Antibody Fv designs against an acyl carrier protein from Actinomycetes

Target sequence: MTPQKARELAALSLEMVAPNIDTARVGWDADLREDLGLDSLDFLSFVEGLSDESGLRIEEDDYPELFTLNGCVAYLTRQA

Starting Fv, with each chain numbered sequentially: VH: QVQLQQWGAGLLKPSETLSLTCGVYGESLRRYIWSWVRQPPGKRLEWIGEIFGSGSTNYHPSLKSRVTISLDMSKNQFSLNLTSVTAADTAVYFCAREGFSIDDALDPWGQGTLVTVSS VL: DIQMTQSPSFVSASVGDRVTITCRASQGIRNSLAWYQQKPGKAPKLVIYAASRLQSGVPSRFSGSGSGTEFTLTISSLQPEDFATYYCQHDYDLSSFGQGTKLEIK

All structures and outcomes here are computed rather than measured, and real binding may differ.

The first variant makes the heavy-chain replacements R30E and I33V. In the starting design, R30 rests against target L12 and forms a salt bridge with target E15, while I33 lies against target K5. Here the pair is predicted to lower binding sharply, and the starting design remains the incumbent. The model cannot place the variant reliably. A glutamate facing E15 would turn attraction into repulsion, and the shorter valine may cover K5 less well.

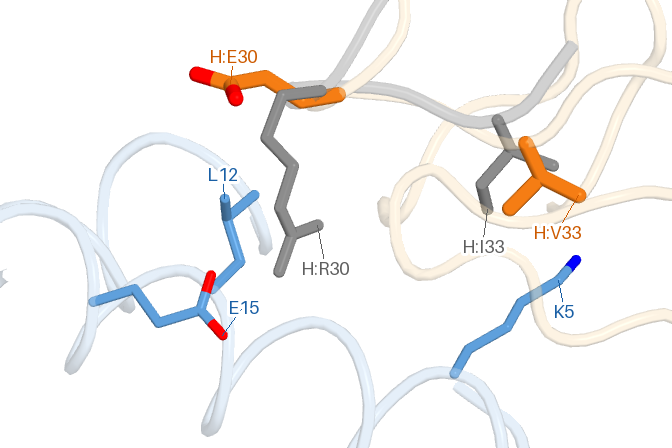
Heavy-chain R30E and I33V near target K5, L12 and E15, with old side chains gray, new ones orange and target residues blue. These views use one predicted model apiece and draw its polar contacts as dashes; the text follows the consensus of the predictions, so the two can differ.

Next come heavy-chain Y32N and F52Y. Y32 only grazes target E53, whereas F52 lies across target Q4, K5 and E8. This variant is predicted to bind more strongly than the incumbent, and both replacements are carried forward. N32 and Y52 make the same contacts as their predecessors, so the contacts do not explain the gain.

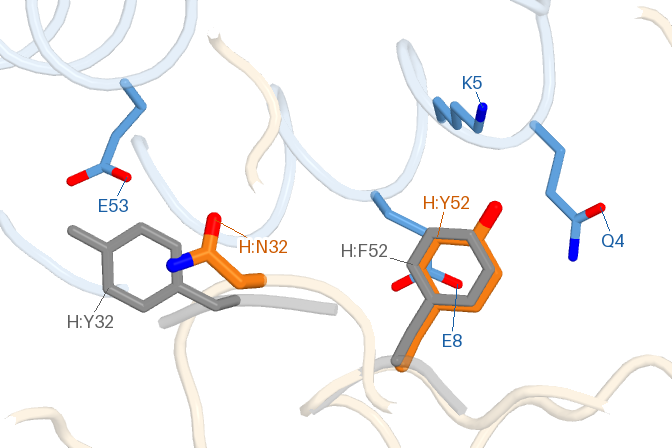
Heavy-chain F52Y and Y32N with target Q4, K5, E8 and E53.

Heavy-chain R31K, Y52T, E98W and F100D are tried together. R31 pairs with target E53 and E98 with target K5, while the rings of Y52 and F100 cover target Q4, K5, E8 and L9 between them. The model predicts severely impaired binding, and the variant is set aside. The Fv docks differently: T52 meets target P3, W98 lies on target R7 and W28, D100 makes a backbone hydrogen bond with W28, and K31 skims target W28, D29 and N70. Losing both rings and the acidic partner of K5 probably undermines the original site.

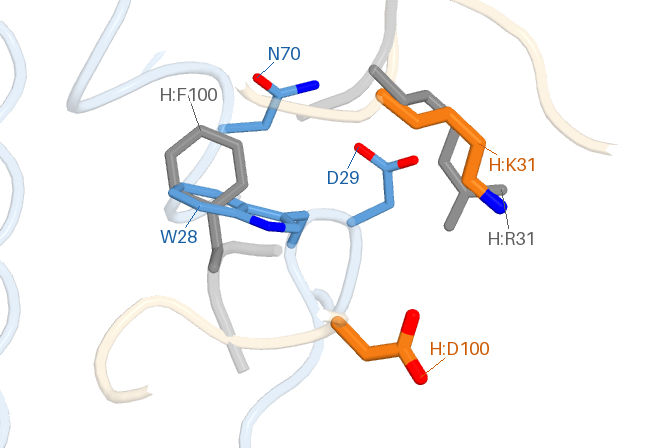
Heavy-chain F100D and R31K with target W28, D29 and N70, the old binder laid onto the new pose.

Heavy-chain R30D is combined with light-chain Y92N. The arginine engages target L12 and E15, and the tyrosine merely brushes target T2. As a result of these replacements, predicted affinity falls, and the incumbent stays. N92 still brushes T2, but D30 hardly reaches L12 and has no bridge to E15. The short, acidic side chain is the likelier cause.

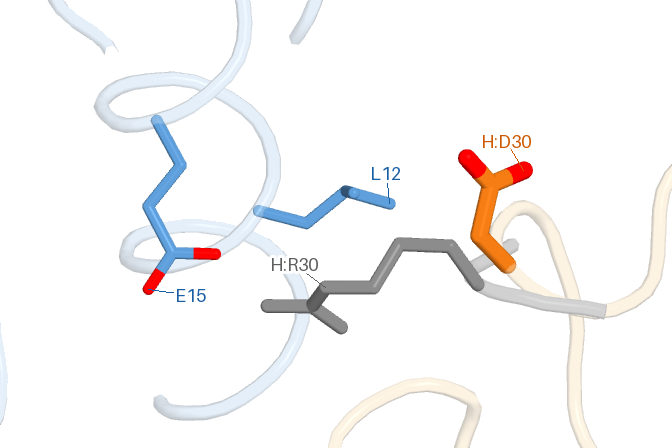
Heavy-chain R30D with target L12 and E15.

Another variant pairs heavy-chain R30N, at the same L12 and E15 contact, with heavy-chain N58Q, where the asparagine hydrogen-bonds to target Q4. According to the prediction, it binds far worse than the incumbent and is dropped. No dependable pose emerges. Neutral N30 cannot form the salt bridge, and the longer Q58 may spoil the hydrogen-bond geometry.

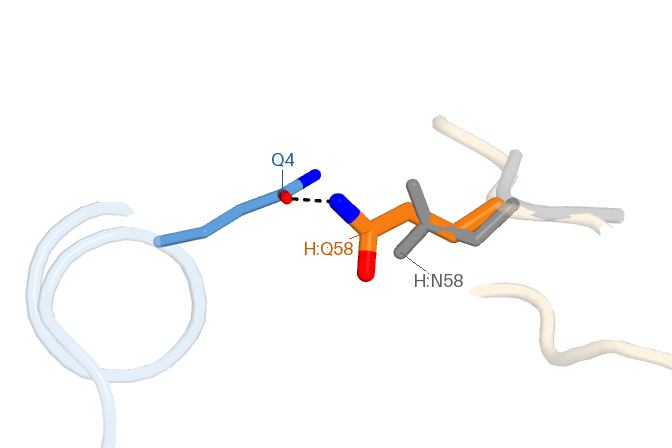
Heavy-chain N58Q with target Q4.

Heavy-chain R30E and R31K then accompany light-chain D91S and Y92N. The old residues form salt bridges with target E15, E53 and K5, respectively, and Y92 grazes target T2. This variant's affinity is estimated to be far below the incumbent's, so nothing is kept. Its placement is uncertain. K31 preserves a positive charge, but reversing the charge facing E15 while removing an acid beside K5 plausibly costs too much.

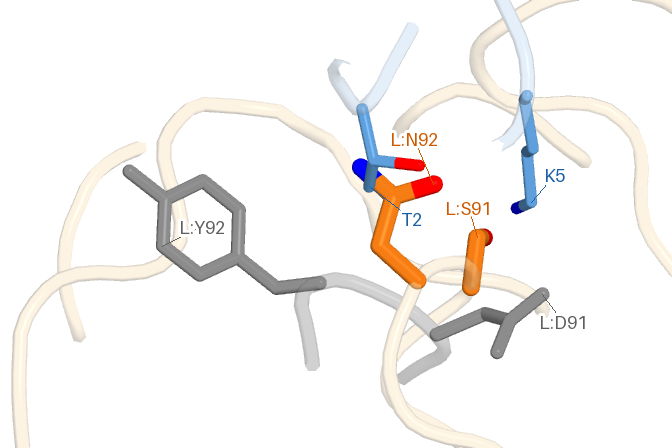
Light-chain Y92N and D91S with target T2 and K5, the variant laid onto the earlier design's pose.

Heavy-chain R30P and E98N replace the salt-bridge partners of target E15 and K5. Here the replacements are expected to lower binding, leaving the incumbent in place. P30 has only marginal contact with target L12, and N98 with K5. Both are shorter and uncharged, so the lost bridges offer a likely explanation.

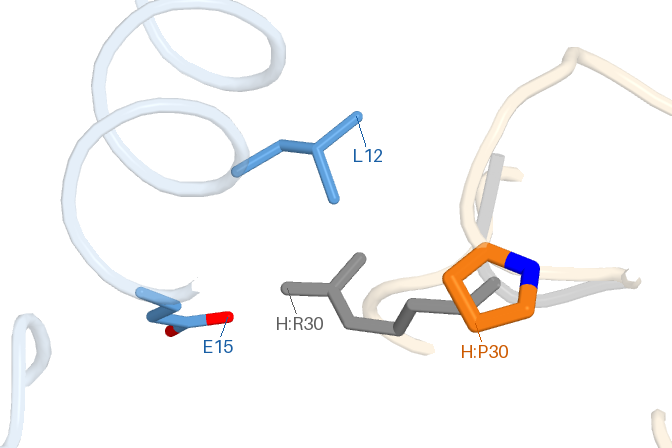
Heavy-chain R30P with target L12 and E15.

The following variant combines heavy-chain N32Y and F100Y with light-chain R30K and S32N. Heavy-chain N32 grazes target E53, F100 covers target K5, E8 and L9, and neither light-chain residue holds a steady contact. The variant is expected to show stronger binding, and it becomes the incumbent with all its replacements. Y100 keeps the phenylalanine's contacts and also reaches E53. Nearby, heavy-chain I102 gains a backbone hydrogen bond with target S54 and settles against target L56. The restored heavy-chain Y32 still only grazes E53, and the light-chain pair makes no lasting contact. A better-seated CDR-H3 loop may account for the gain, though Y100 is not tested alone.

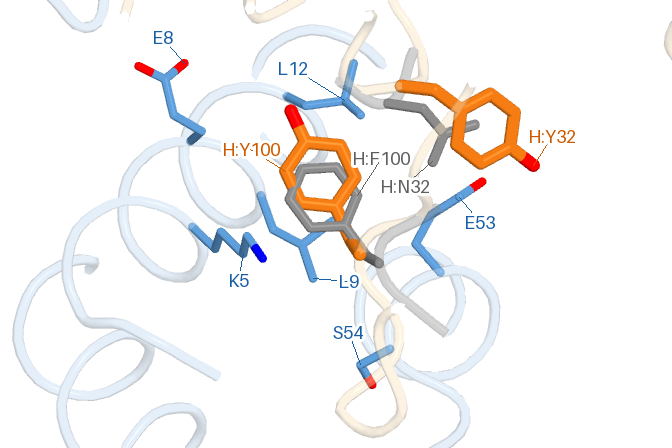
Heavy-chain F100Y and N32Y with target K5, E8, L9, L12, E53 and S54.

Heavy-chain Y52F and E98Q alter the ring over target Q4, K5 and E8 and an acid paired with K5. Modelled binding is impaired, and the incumbent is retained. F52 keeps the ring's contacts, but Q98 scarcely meets K5. Heavy-chain D104 also loses its bridge to K5, and heavy-chain I102 lets go of target S54 and L56. New contacts from heavy-chain S101 to S54 and from light-chain K30 to target A80 apparently do not compensate. Since glutamine is about the size of glutamate, the missing charge seems the likely problem.

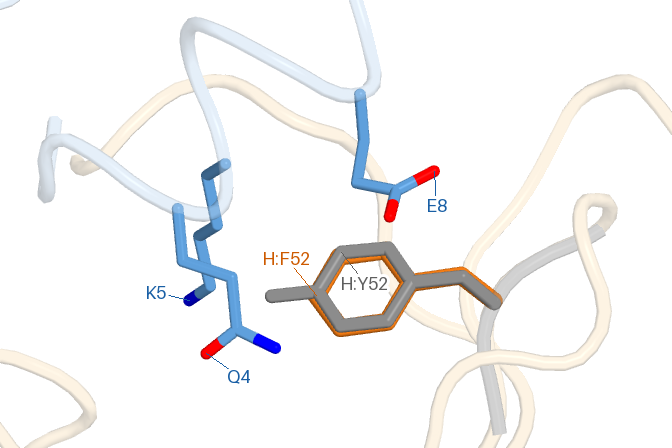
Heavy-chain Y52F with target Q4, K5 and E8.

Heavy-chain Y52F returns with heavy-chain Y100L and I102W and light-chain D91N. Y52 and Y100 flank target K5 and E8, I102 holds target S54 and L56, and D91 pairs with K5. With these replacements, much of the computed affinity is lost, and none is adopted. F52 keeps its contacts, but L100 retains only target E8 and L9, and N91 only brushes K5. W102 lies on target L56 and A80 without the S54 hydrogen bond, and heavy-chain S101 loses its backbone bond to target E53. A looser hold on K5 and a disturbed loop backbone probably both contribute.

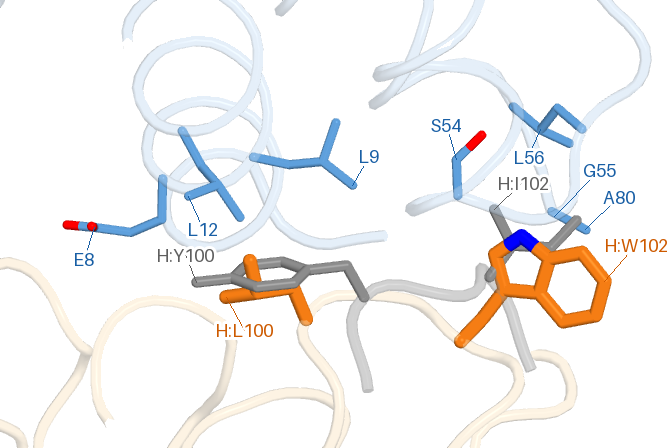
Heavy-chain Y100L and I102W with target E8, L9, L12, S54, G55, L56 and A80.

Heavy-chain R31G and S56T change the salt-bridge partner of target E53 and a serine hydrogen-bonded to target E8. According to the prediction, this variant binds worse than the incumbent, which stays. T56 preserves the hydrogen bond, while G31 just skims target L12 and E53, and heavy-chain I102 releases target S54 and L56. This points toward the missing arginine as the main cost.

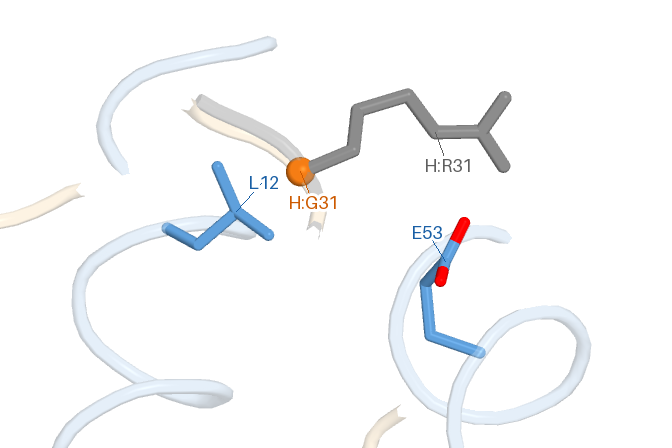
Heavy-chain R31G with target L12 and E53.

Heavy-chain S101R and D103Y both fall in CDR-H3, where S101 bonds backbone to backbone with target E53 and D103 has no steady contact. The variant's affinity is estimated to be higher than the incumbent's, and both replacements are carried forward. R101 keeps the backbone bond and Y103 now rests on target A80, although heavy-chain D104 loses its bridge to target K5. The added aromatic contact may help, as may a more positive loop near E53, though R101 shows no salt bridge.

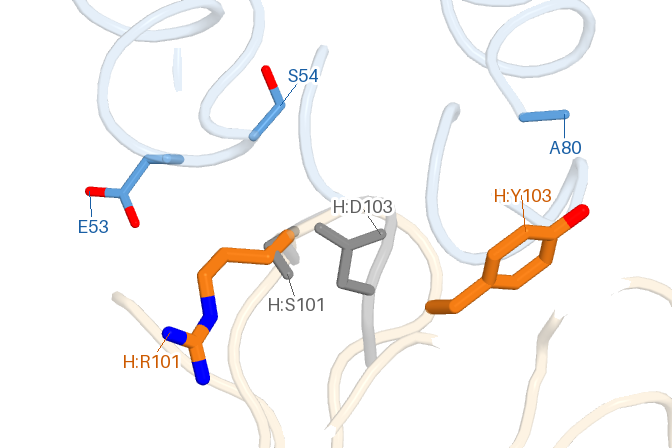
Heavy-chain S101R and D103Y with target E53, S54 and A80.

The next variant carries heavy-chain Y52F, S54M, S56F and R101Y. Y52 covers target Q4, K5 and E8, both serines hydrogen-bond to E8, and R101 bonds to the backbone of target E53. Here binding is predicted to drop steeply, and the incumbent stands. The pose shifts, with M54 on target A11 and E15, F56 taking over Q4 from F52, and Y101 spread over target M1, S54, L56, Q79 and A80. The hydrogen bonds to E8 and E53 disappear, as do heavy-chain N58's bond to Q4 and heavy-chain R30's contact with target L12. Extra nonpolar contact seems a poor substitute for these polar anchors.

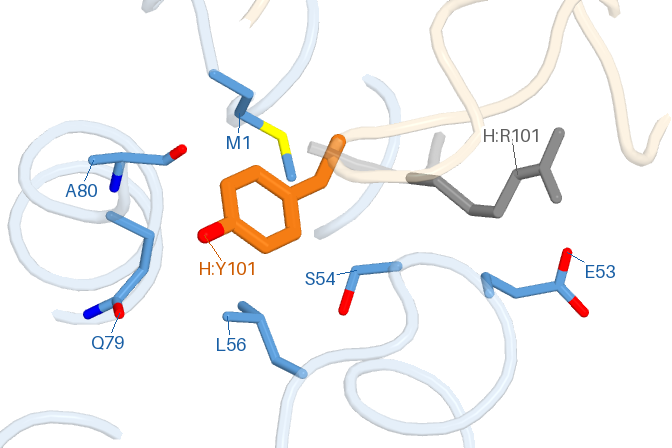
Heavy-chain R101Y with target M1, E53, S54, L56, Q79 and A80.

Heavy-chain I33K and Y103W are joined by light-chain D91S and Y92Q. I33 and D91 both engage target K5, Y103 rests on target A80, and Y92 grazes target T2. This variant is expected to bind far more weakly than the incumbent and is discarded. The model finds no convincing arrangement for it. Placing a lysine beside K5 while removing an acid would plausibly make that pocket repulsive.

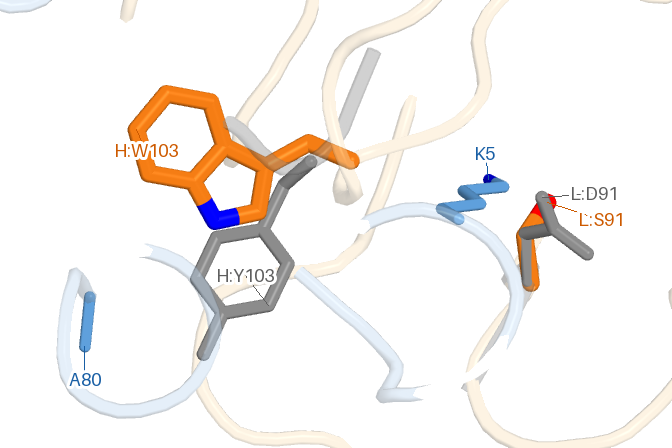
Heavy-chain Y103W and light-chain D91S with target K5 and A80, the variant laid onto the earlier design's pose.

Heavy-chain S54A and R101I affect a hydrogen bond to target E8 and the backbone bond to target E53. The model predicts greatly impaired binding, so the incumbent is kept. The pose moves, neither new residue holds a steady contact, and heavy-chain R30 no longer lies against target E15. Alanine lacks the hydroxyl that bound E8, and branched isoleucine may change the loop's shape.

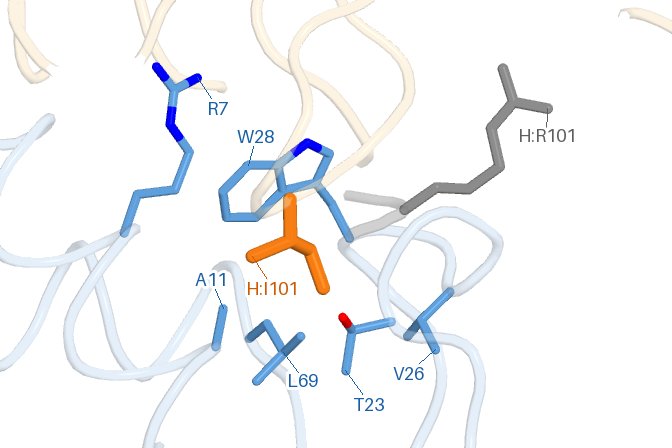
Heavy-chain R101I with target R7, A11, T23, V26, W28 and L69, the old binder laid onto the new pose.

Heavy-chain Y52F is also paired with heavy-chain Y103V, changing the rings on target Q4, K5 and E8 and on target A80. As a result, predicted affinity is neither clearly gained nor lost, and the incumbent remains. F52 keeps its contacts, V103 only brushes A80, and heavy-chain I102 adds contact with target S54. Unless the effects cancel, neither the hydroxyl at 52 nor the ring at 103 appears essential.

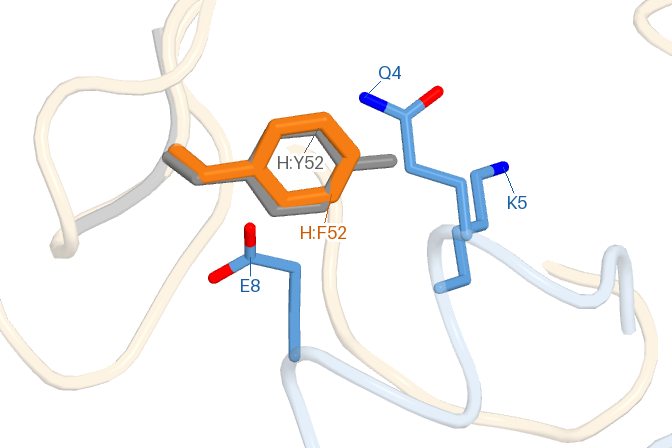
Heavy-chain Y52F with target Q4, K5 and E8.

The best design overall is the incumbent established by heavy-chain S101R and D103Y. It also differs from the start by heavy-chain F52Y and F100Y and light-chain R30K and S32N. It is predicted to bind far better than the starting design, with a confidently modelled interface.

Final sequence: VH: QVQLQQWGAGLLKPSETLSLTCGVYGESLRRYIWSWVRQPPGKRLEWIGEIYGSGSTNYHPSLKSRVTISLDMSKNQFSLNLTSVTAADTAVYFCAREGYRIYDALDPWGQGTLVTVSS VL: DIQMTQSPSFVSASVGDRVTITCRASQGIKNNLAWYQQKPGKAPKLVIYAASRLQSGVPSRFSGSGSGTEFTLTISSLQPEDFATYYCQHDYDLSSFGQGTKLEIK

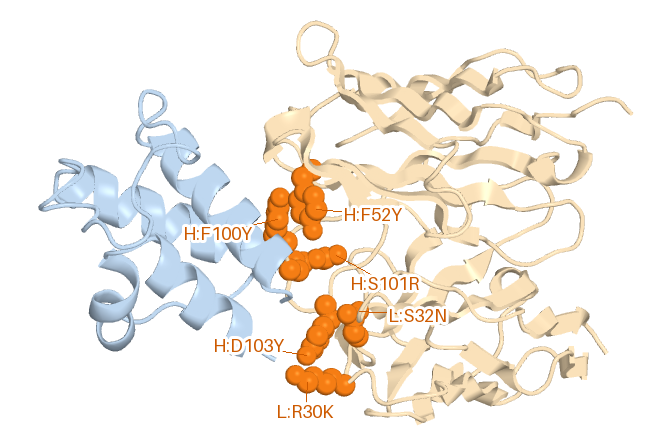
The final complex, with the target pale blue, the binder pale orange and side chains that differ from the start as orange spheres.

The predictions favor a binder that matches the charges along the target's first helix, although every variant changes several residues, so individual roles are inferred. Target K5 wants the acids at heavy-chain 98 and light-chain 91, with isoleucine at heavy-chain 33 and aromatic rings at heavy-chain 52 and 100 around it. Tyrosine or phenylalanine serves at 52, while tyrosine at 100 also reaches target E53. Target E15 and E53 are best met by arginines at heavy-chain 30 and 31, target E8 by small hydroxyl side chains at heavy-chain 54 and 56, and target Q4 by asparagine at heavy-chain 58.

In CDR-H3, the predictions favor keeping the backbone bond from heavy-chain 101 to target E53, as serine and arginine can, and isoleucine at heavy-chain 102 against target M1, L56, Q79 and A80. Heavy-chain 103 appears more tolerant. They disfavor removing the heavy-chain arginines at 30 and 31, neutralizing the acids at heavy-chain 98 and light-chain 91, adding positive charge beside K5, and trading the hydroxyls at E8 for nonpolar side chains.